The target was a bacterial peroxidase.

Target sequence: MDWKTAELNSADQGLCAFAEKLTLTPDGMSKIDIQNLEVLGFSQTAVHDAVQVIGYFNYINRVAEALNIDLEQHVRAWEK

Starting antibody Fv, with each chain numbered sequentially: VH: EVQLVQSGAEVKKPGESLKISCKGSGYDIADYFIHWVRQAPGQRLEWMGSILANLNVTAYNQKFKDRFVFSLDTSVSTAYLQISSLKAEDTAVYYCARSESTILEYWGQGTTVTVSS VL: DIQMTQSPSSVSASVGDRVTITCSASQGDNDKLNWYQQKPGKAPKLLIYHASTLQSGVPSRFSGSGSGTDFTLTISSLQPEDFATYYCQYHYNDSFTFGGGTKLEIK

Backbone model:
């Protein structure tokens, strides 16, 4: 589903836009992007956590693309 | 230098509409929230909400969700506040302000709106 | 859903006096409180941000303190140009909330 067509509150809409920018154009990120999330009510801890989650999924997707592997198998190998 | 210049005073009758402009210069208006703040005669400052073009976000204080619409035209570096179905209680000075993080650092000069019959 | 209580609502003081204005938030745990000066017919002007940091160009007789829910603005030696209304503004969650203002009159 395209997140832009979903009914979201302003904070969730801002976070989705942030995630999209970080995923598609990471070299365009700046402190303004962080500051704008803070205006929307995200704490510094919440922003850090969001960046970690976004980075984790980008890492997993890059691993799967580079190695041409089934993402389910890759994730399962890292489970206990 | 960052400047916000607002449109001139308005005298209106109940039921009419108006659109206040806030032209920003010295920065890219698409990158920062523009906030709207109302001050009725003799009253406190009241945050109405904000808009940011680059995140496609518009946030309203719940009190101002119905008759008040924020918009932005980045091609002319201008934010707008539109008020419909004007009431006498809408008589106030309306400010635009640009935030730096959570700080309302730059303010327009204000637009005085008088709604009377 | 933050309520800001600012006191006093007005004060008359003489040049050279020390003036203290307080703001209390109904909830909060941060220092995202800013102080503004507004003269009649003018837009508010930022004085202090993040509770205690003085904005560039603001005289050092202005100072701020506090965190969490209780904040103070102090003018250490009142000057004639300090006649104005002072507002605090708190940011909590996604909302900006102004205090009721303090009208400072100089006798």
């Amino acid at each position: 589903m395209d997140w832009k067509t979903a009914e979201l509150n302003s904070a969730d809409q801002g976070l989705c836009a942030f995630a999209e920018k970080l995923t598609l154009t990471p070299d365009g990120m700046s402190k303004i992007d962080i500051q704008n999330l803070e205006v929307l009510g995200f704490s510094q801890t919440a922003v850090h956590d969001a960046v970690q989650v976004i980075g984790y999924f980008n890492y997993i997707n890059r691993v799967a693309e580079a190695l041409n592997i089934d993402l389910e198998q890759h994730v399962r190998a890292w489970e206990k | 230098e960052v400047q916000l210049v607002q449109s001139g005073a308005e005298v209106k009758k109940p039921g009419e509409s108006l659109k206040i402009s806030c032209k920003g210069s010295g920065y890219d208006i698409a990158d920062y929230f523009i906030h709207w703040v109302r001050q009725a005669p003799g009253q406190r400052l009241e945050w109405m909400g904000s808009i940011l073009a680059n995140l496609n976000v518009t946030a309203y204080n719940q009190k101002f969700k119905d008759r008040f619409v924020f918009s932005l035209d980045t091609s002319v570096s201008t934010a707008y506040l539109q008020i419909s179905s004007l009431k006498a209680e809408d008589t106030a000075v309306y400010y635009c302000a640009r935030s730096e993080s959570t700080i309302l650092e730059y303010w327009g000069q204000g637009t005085t709106v008088t709604v009377s019959s | 859903d933050i309520q800001m209580t600012q006191s006093p609502s007005s004060v008359s003081a003489s040049v050279g006096d020390r003036v203290t204005i307080t703001c209390s938030a109904s909830q909060g745990d941060n220092d995202k409180l800013n102080w503004y000066q507004q003269k009649p017919g003018k837009a508010p002007k930022l004085l202090i941000y993040h509770a205690s940091t003085l904005q560039s160009g603001v005289p050092s007789r202005f100072s701020g303190s506090g965190s969490g829910t209780d904040f103070t603005l102090t003018i250490s030696s009142l000057q004639p140009e300090d006649f104005a209304t002072y507002y605090c503004q708190y940011h909590y969650n996604d909302s900006f909330t102004f205090g009721g203002g303090t009208k400072l009159e100089i006798k």

All structures and binding changes were computed rather than measured, and reflect how a structure prediction model rated each variant's interface.

## Variant 1

Heavy V57S + light N93S scored about level with the starting sequence, which remained the parent. In CDR-H2, Val57 had rested against target Ser10 and Gln13, whereas serine hydrogen-bonded to target Asn36. Light Ser93 kept the main-chain hydrogen bond to target Gly41. Nearby contacts were reshuffled, with heavy Phe33 exchanging target Leu40 for Gln35, so gains and losses may have cancelled.

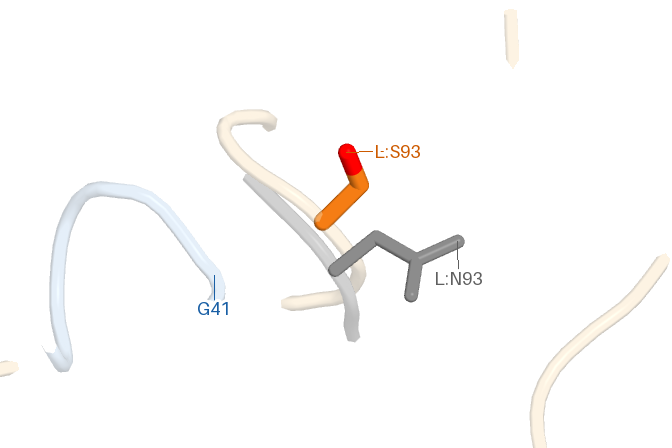
Light N93S beside target Gly41, with the old side chain in gray, the new one in orange and the target in blue. The close-ups each come from a single predicted structure, whose polar contacts are dashed; the text counts only contacts that most of the models share.

## Variant 2

Heavy T58I left predicted binding essentially unchanged and was not kept. Both residues hydrogen-bonded to target Ser10 through the CDR-H2 backbone, which probably made the side chain unimportant.

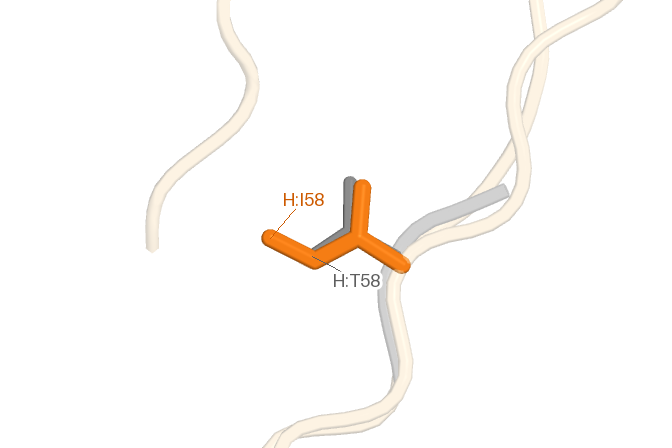
Heavy T58I, with no target residue near enough to be drawn.

## Variant 3

Light N93A scored much like the parent sequence and was set aside. This CDR-L3 position lost its backbone hydrogen bond to target Gly41 and only grazed target Val39, Leu40 and Gly41, suggesting that the bond contributed little.

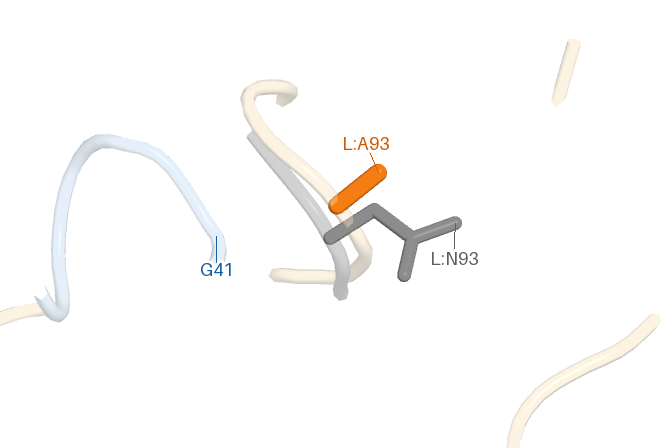
Light N93A with target Gly41.

## Variant 4

Heavy N56D + light H91Y was a poorer predicted binder and was discarded. In the parent sequence, the backbone of heavy Asn56 hydrogen-bonded to target Gln13, while light His91 lay against target Val39 and bonded to its main chain. The variant could not be placed reliably on the target, so its contacts offered no explanation and neither mutation could be singled out.

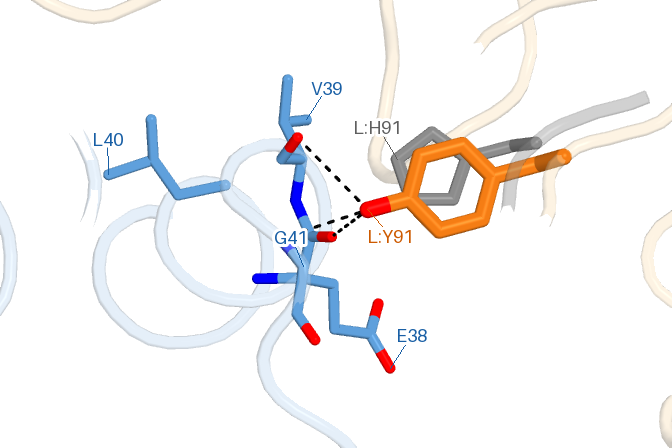
Light H91Y with target Glu38, Val39, Leu40 and Gly41.

## Variant 5

Heavy S99G + light D94N scored below the parent sequence, which was retained. Heavy Ser99 in CDR-H3 had brushed target Val39, and glycine made no consistent contact. Light Asn94 lay against target Leu40 as the aspartate had. Glycine may have loosened CDR-H3, although removing the light-chain charge could also have mattered.

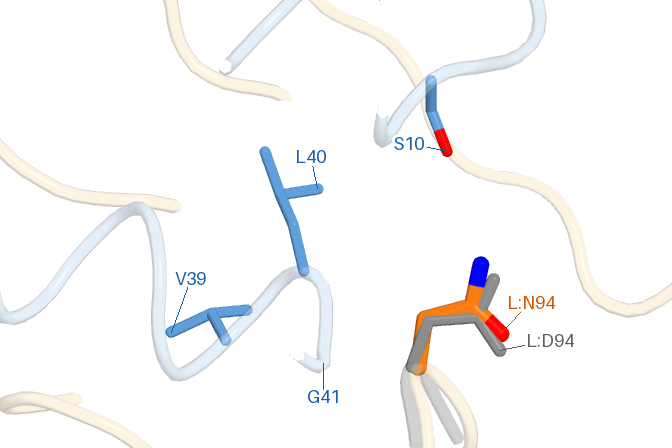
Light D94N with target Ser10, Val39, Leu40 and Gly41.

## Variant 6

Heavy S99N was predicted to bind more tightly and became the parent sequence. Like serine, asparagine made only glancing contact with target Val39, and heavy Ser101 lost its hydrogen bond to target Glu38. The contacts therefore did not explain the gain, though an effect on the shape of CDR-H3 was possible.

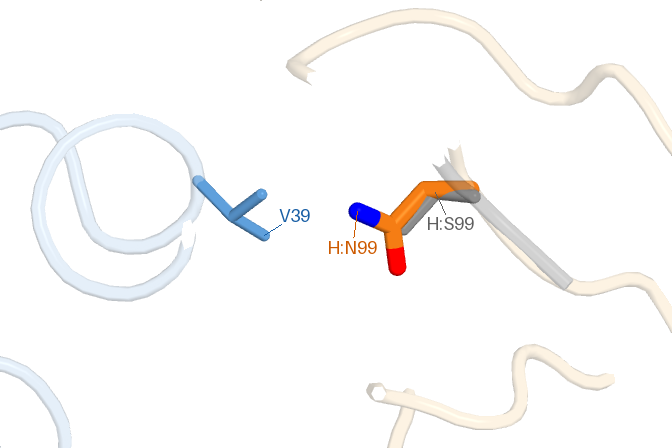
Heavy S99N beside target Val39.

## Variant 7

Heavy L52N + heavy N54D scored above the parent sequence, and both CDR-H2 mutations were carried forward. Heavy Leu52 had packed against target Asn36, which asparagine touched only lightly. Heavy Asp54 just reached target Ala17, where Asn54 had made no stable contact.

The clearer gains lay elsewhere. Heavy Leu55 settled against target Asn36, and heavy Glu100 and Ser101 formed hydrogen bonds to target Gln35 and Glu38, respectively. The pair may have helped neighboring residues seat better, but their separate contributions were not resolved.

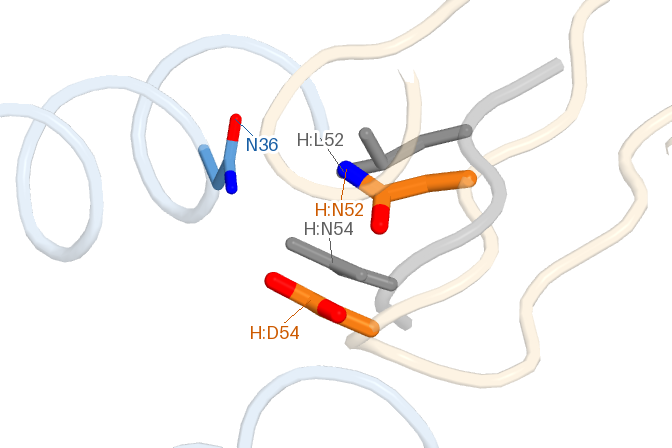
Heavy L52N + heavy N54D with target Asn36.

## Variant 8

Heavy L55F + heavy S101D gave a better predicted binder, which replaced the parent sequence. Heavy Leu55 had contacted target Gly14, Ala17 and Asn36. Phenylalanine kept these and extended to target Phe18, Asp33 and Leu37, bridging two helical segments. A broad aromatic ring plausibly suited this patch, where small glycine and alanine residues leave room beside larger hydrophobic ones.

Heavy Asp101 retained the backbone hydrogen bond to target Gln35 but lost the serine's bond to target Glu38. Heavy Asn52 gained a hydrogen bond to target Asn36 and heavy Thr102 met target Val39, while heavy Glu100 lost its bond to target Gln35. The ring seemed the likelier source of the improvement, but this variant did not isolate it.

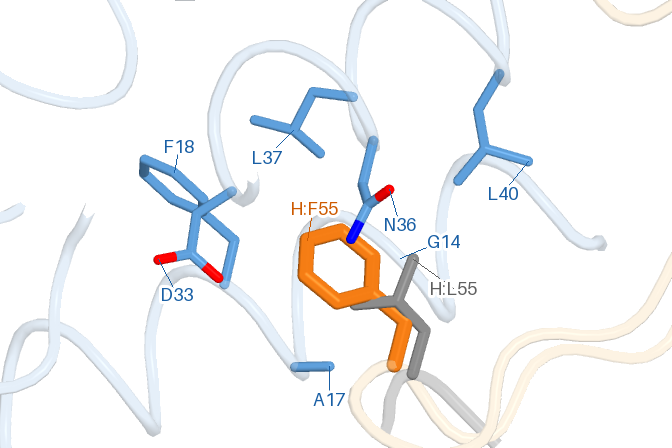
Heavy L55F with target Gly14, Ala17, Phe18, Asp33, Asn36, Leu37 and Leu40.

## Variant 9

Heavy F55L + light N93I was predicted to bind more weakly and was dropped. Heavy Leu55 made a backbone hydrogen bond to target Gln13 but no longer reached target Phe18, Asp33 or Leu37. Light Ile93 preserved the main-chain bond to target Gly41. Since light position 93 had tolerated other residues, loss of the ring was the more probable cause.

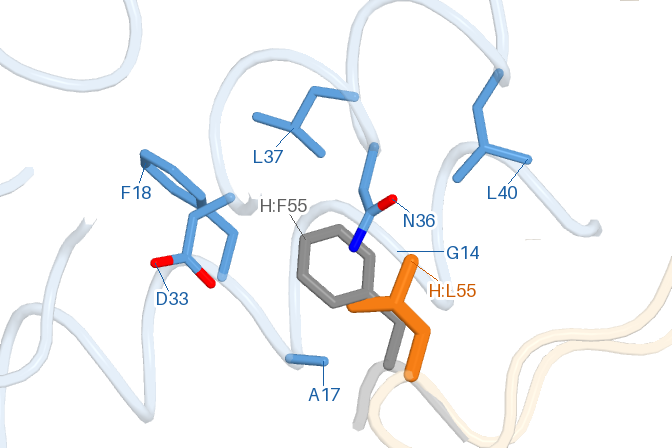
Heavy F55L amid target residues including Phe18, Asp33 and Leu37.

## Variant 10

Heavy A59G made no appreciable difference to predicted binding, and the parent sequence stood. Alanine and glycine both merely skimmed target Ser10, consistent with a peripheral position. Heavy Phe55 gained contact with target Leu40 without evident benefit.

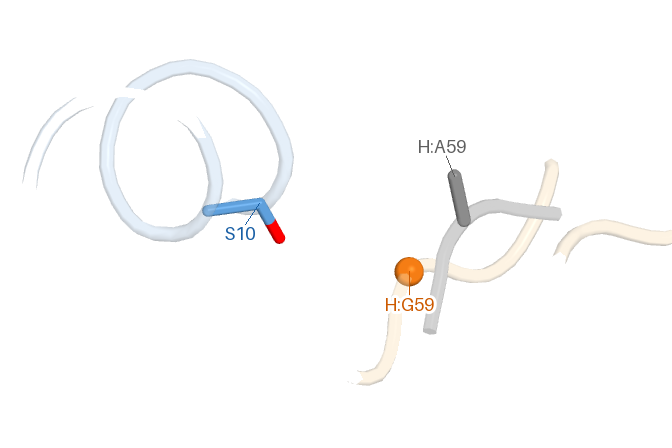
Heavy A59G beside target Ser10.

## Variant 11

Heavy F55L + heavy V57Y scored far below the parent sequence and was rejected. Of the patch that phenylalanine had covered, heavy Leu55 retained only target Asn36. Heavy Tyr57 kept the valine's contacts with target Ser10 and Leu40 but lost Gln13, and the bond from heavy Asn52 to target Asn36 disappeared. The bulky tyrosine may have displaced CDR-H2, compounding the loss of the neighboring ring.

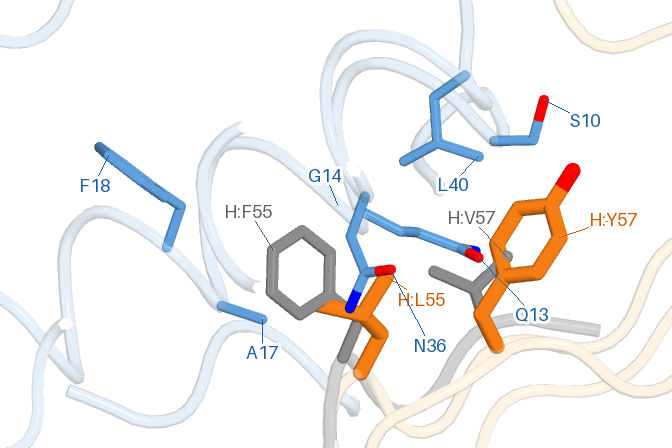
Heavy F55L + heavy V57Y with target Ser10, Gln13, Gly14, Ala17, Phe18, Asn36 and Leu40.

## Variant 12

Heavy D54I was a poorer predicted binder, so the aspartate stayed. Heavy Asp54 had sat close to target Asp33, an apparently unfavorable pairing of negative charges. Isoleucine removed that pairing but made only marginal contact with target Ala17. Heavy Asn52 also lost its bond to target Asn36, and heavy Phe55 exchanged target Asp33 for Leu40. Aspartate may have supported the loop's conformation or been compensated by nearby target Lys21.

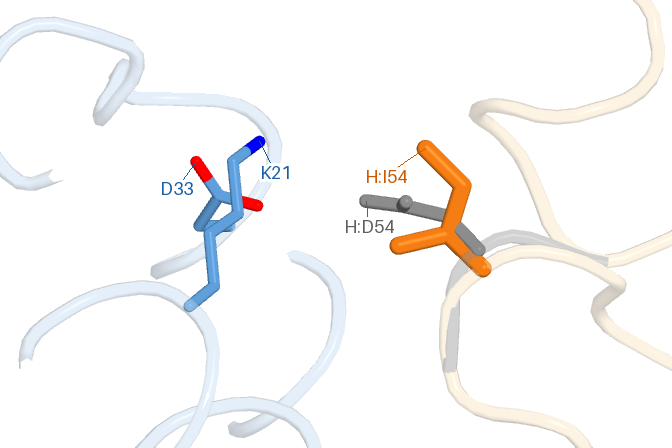
Heavy D54I with target Lys21 and Asp33.

## Variant 13

Light N93G + light D94P scored on a par with the parent sequence and was not adopted. The backbone bond from light Asn93 to target Gly41 and the packing of light Asp94 against target Leu40 gave way to faint contacts with target Val39, Leu40 and Gly41. This part of CDR-L3 again appeared to contribute little.

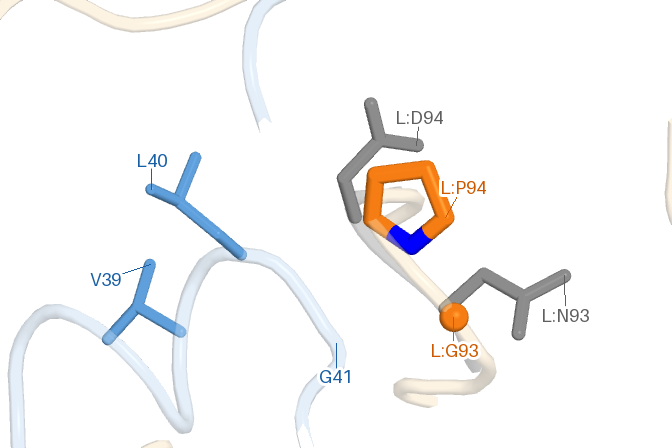
Light N93G + light D94P with target Val39, Leu40 and Gly41.

## Variant 14

Heavy Y32A + heavy F33S was predicted to bind far more weakly and was discarded. In CDR-H1, Tyr32 had leaned on target Ile32, and Phe33 had covered target Asn36, Val39 and Leu40. The small replacements scarcely reached this surface. Target Asn36 also lost its hydrogen bonds to heavy Asn52 and the heavy Asp31 backbone, and new CDR-H2 contacts did not compensate. Uncovering a largely hydrophobic helix face probably caused the decline, although the share due to each ring was unknown.

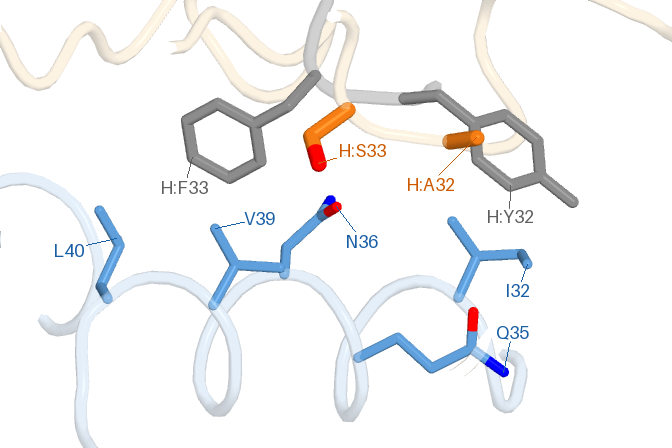
Heavy Y32A + heavy F33S with target Ile32, Gln35, Asn36, Val39 and Leu40.

## Variant 15

Heavy F55W was a comparable predicted binder, and phenylalanine was kept. Tryptophan covered the same patch and added target Leu40. Light Asp94 gained a hydrogen bond to target Ser10, while heavy Asn52 lost its bond to target Asn36. The site apparently accepted either aromatic residue, with no net advantage from the larger one.

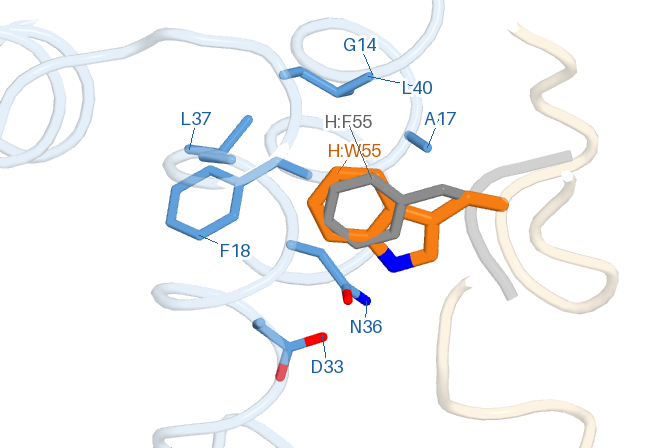
Heavy F55W with target Gly14, Ala17, Phe18, Asp33, Asn36, Leu37 and Leu40.

## Variant 16

Heavy F55L + heavy N99Q scored far below the parent sequence and was not retained. Heavy Leu55 packed only against target Gly14 and Ala17, with a backbone bond to target Gln13. Heavy Asn99 had lightly touched target Gln35 and Val39, whereas glutamine pressed against Val39 and hydrogen-bonded to target Asn36. Meanwhile, the bonds from heavy Asn52 to target Asn36 and from the heavy Asp101 backbone to target Gln35 were lost.

The decline exceeded that of variant 9, which also carried heavy F55L. The longer glutamine may therefore have disturbed its neighbors despite making more contact itself.

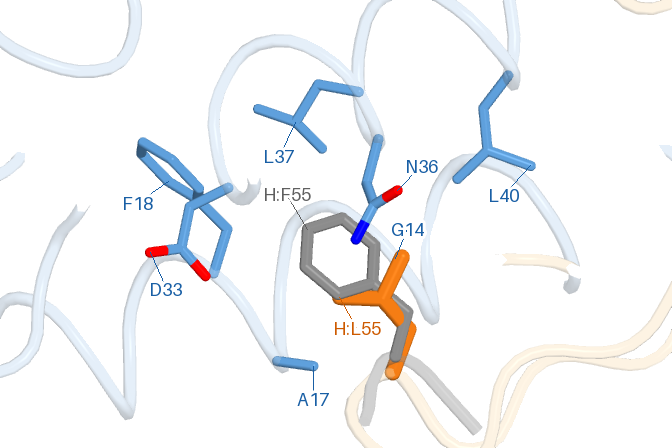
Heavy F55L amid target residues including Gly14, Ala17, Phe18 and Asn36.

## Resulting design

The best design was variant 8, which carried heavy L52N + N54D + L55F + S99N + S101D and an unchanged light chain. It was predicted to bind far more tightly than the starting sequence, and its interface was modelled with moderate confidence.

Final sequence: VH: EVQLVQSGAEVKKPGESLKISCKGSGYDIADYFIHWVRQAPGQRLEWMGSINADFNVTAYNQKFKDRFVFSLDTSVSTAYLQISSLKAEDTAVYYCARNEDTILEYWGQGTTVTVSS VL: DIQMTQSPSSVSASVGDRVTITCSASQGDNDKLNWYQQKPGKAPKLLIYHASTLQSGVPSRFSGSGSGTDFTLTISSLQPEDFATYYCQYHYNDSFTFGGGTKLEIK

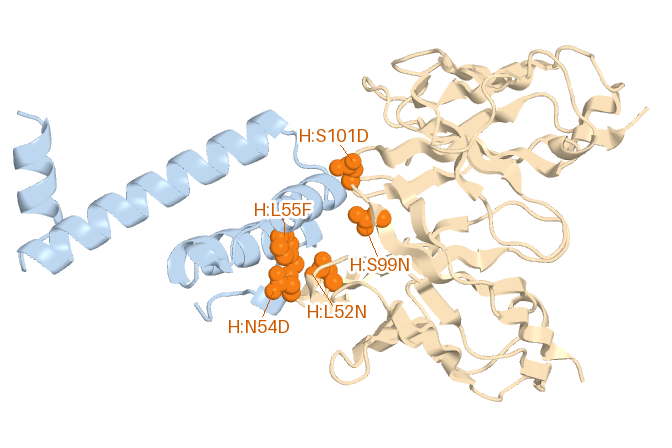
The whole final complex, with the target in pale blue, the binder in pale orange and side chains that differ from the start as orange spheres.

The predictions favored aromatic coverage of the target's helices by the heavy chain. This meant phenylalanine or tryptophan at heavy position 55, spanning target Gly14, Ala17, Phe18 and Leu37, together with heavy Tyr32 and Phe33 over target Ile32, Asn36, Val39 and Leu40. Around these rings they favored compact polar residues, notably heavy Asp54 and Asn99, despite their sparse direct contacts. Heavy Asn52 and Asp101 belonged to improved variants but were never tested alone.

Heavy positions 58 and 59 and light position 93 tolerated substitution, and light position 94 accepted proline alongside Gly93. The changes to avoid were isoleucine at heavy 54, shrinking heavy 32 and 33 together, and probably leucine at heavy 55. On the weaker evidence of paired mutations, the predictions also disfavored glycine or glutamine at heavy 99, tyrosine at heavy 57, and heavy N56D + light H91Y.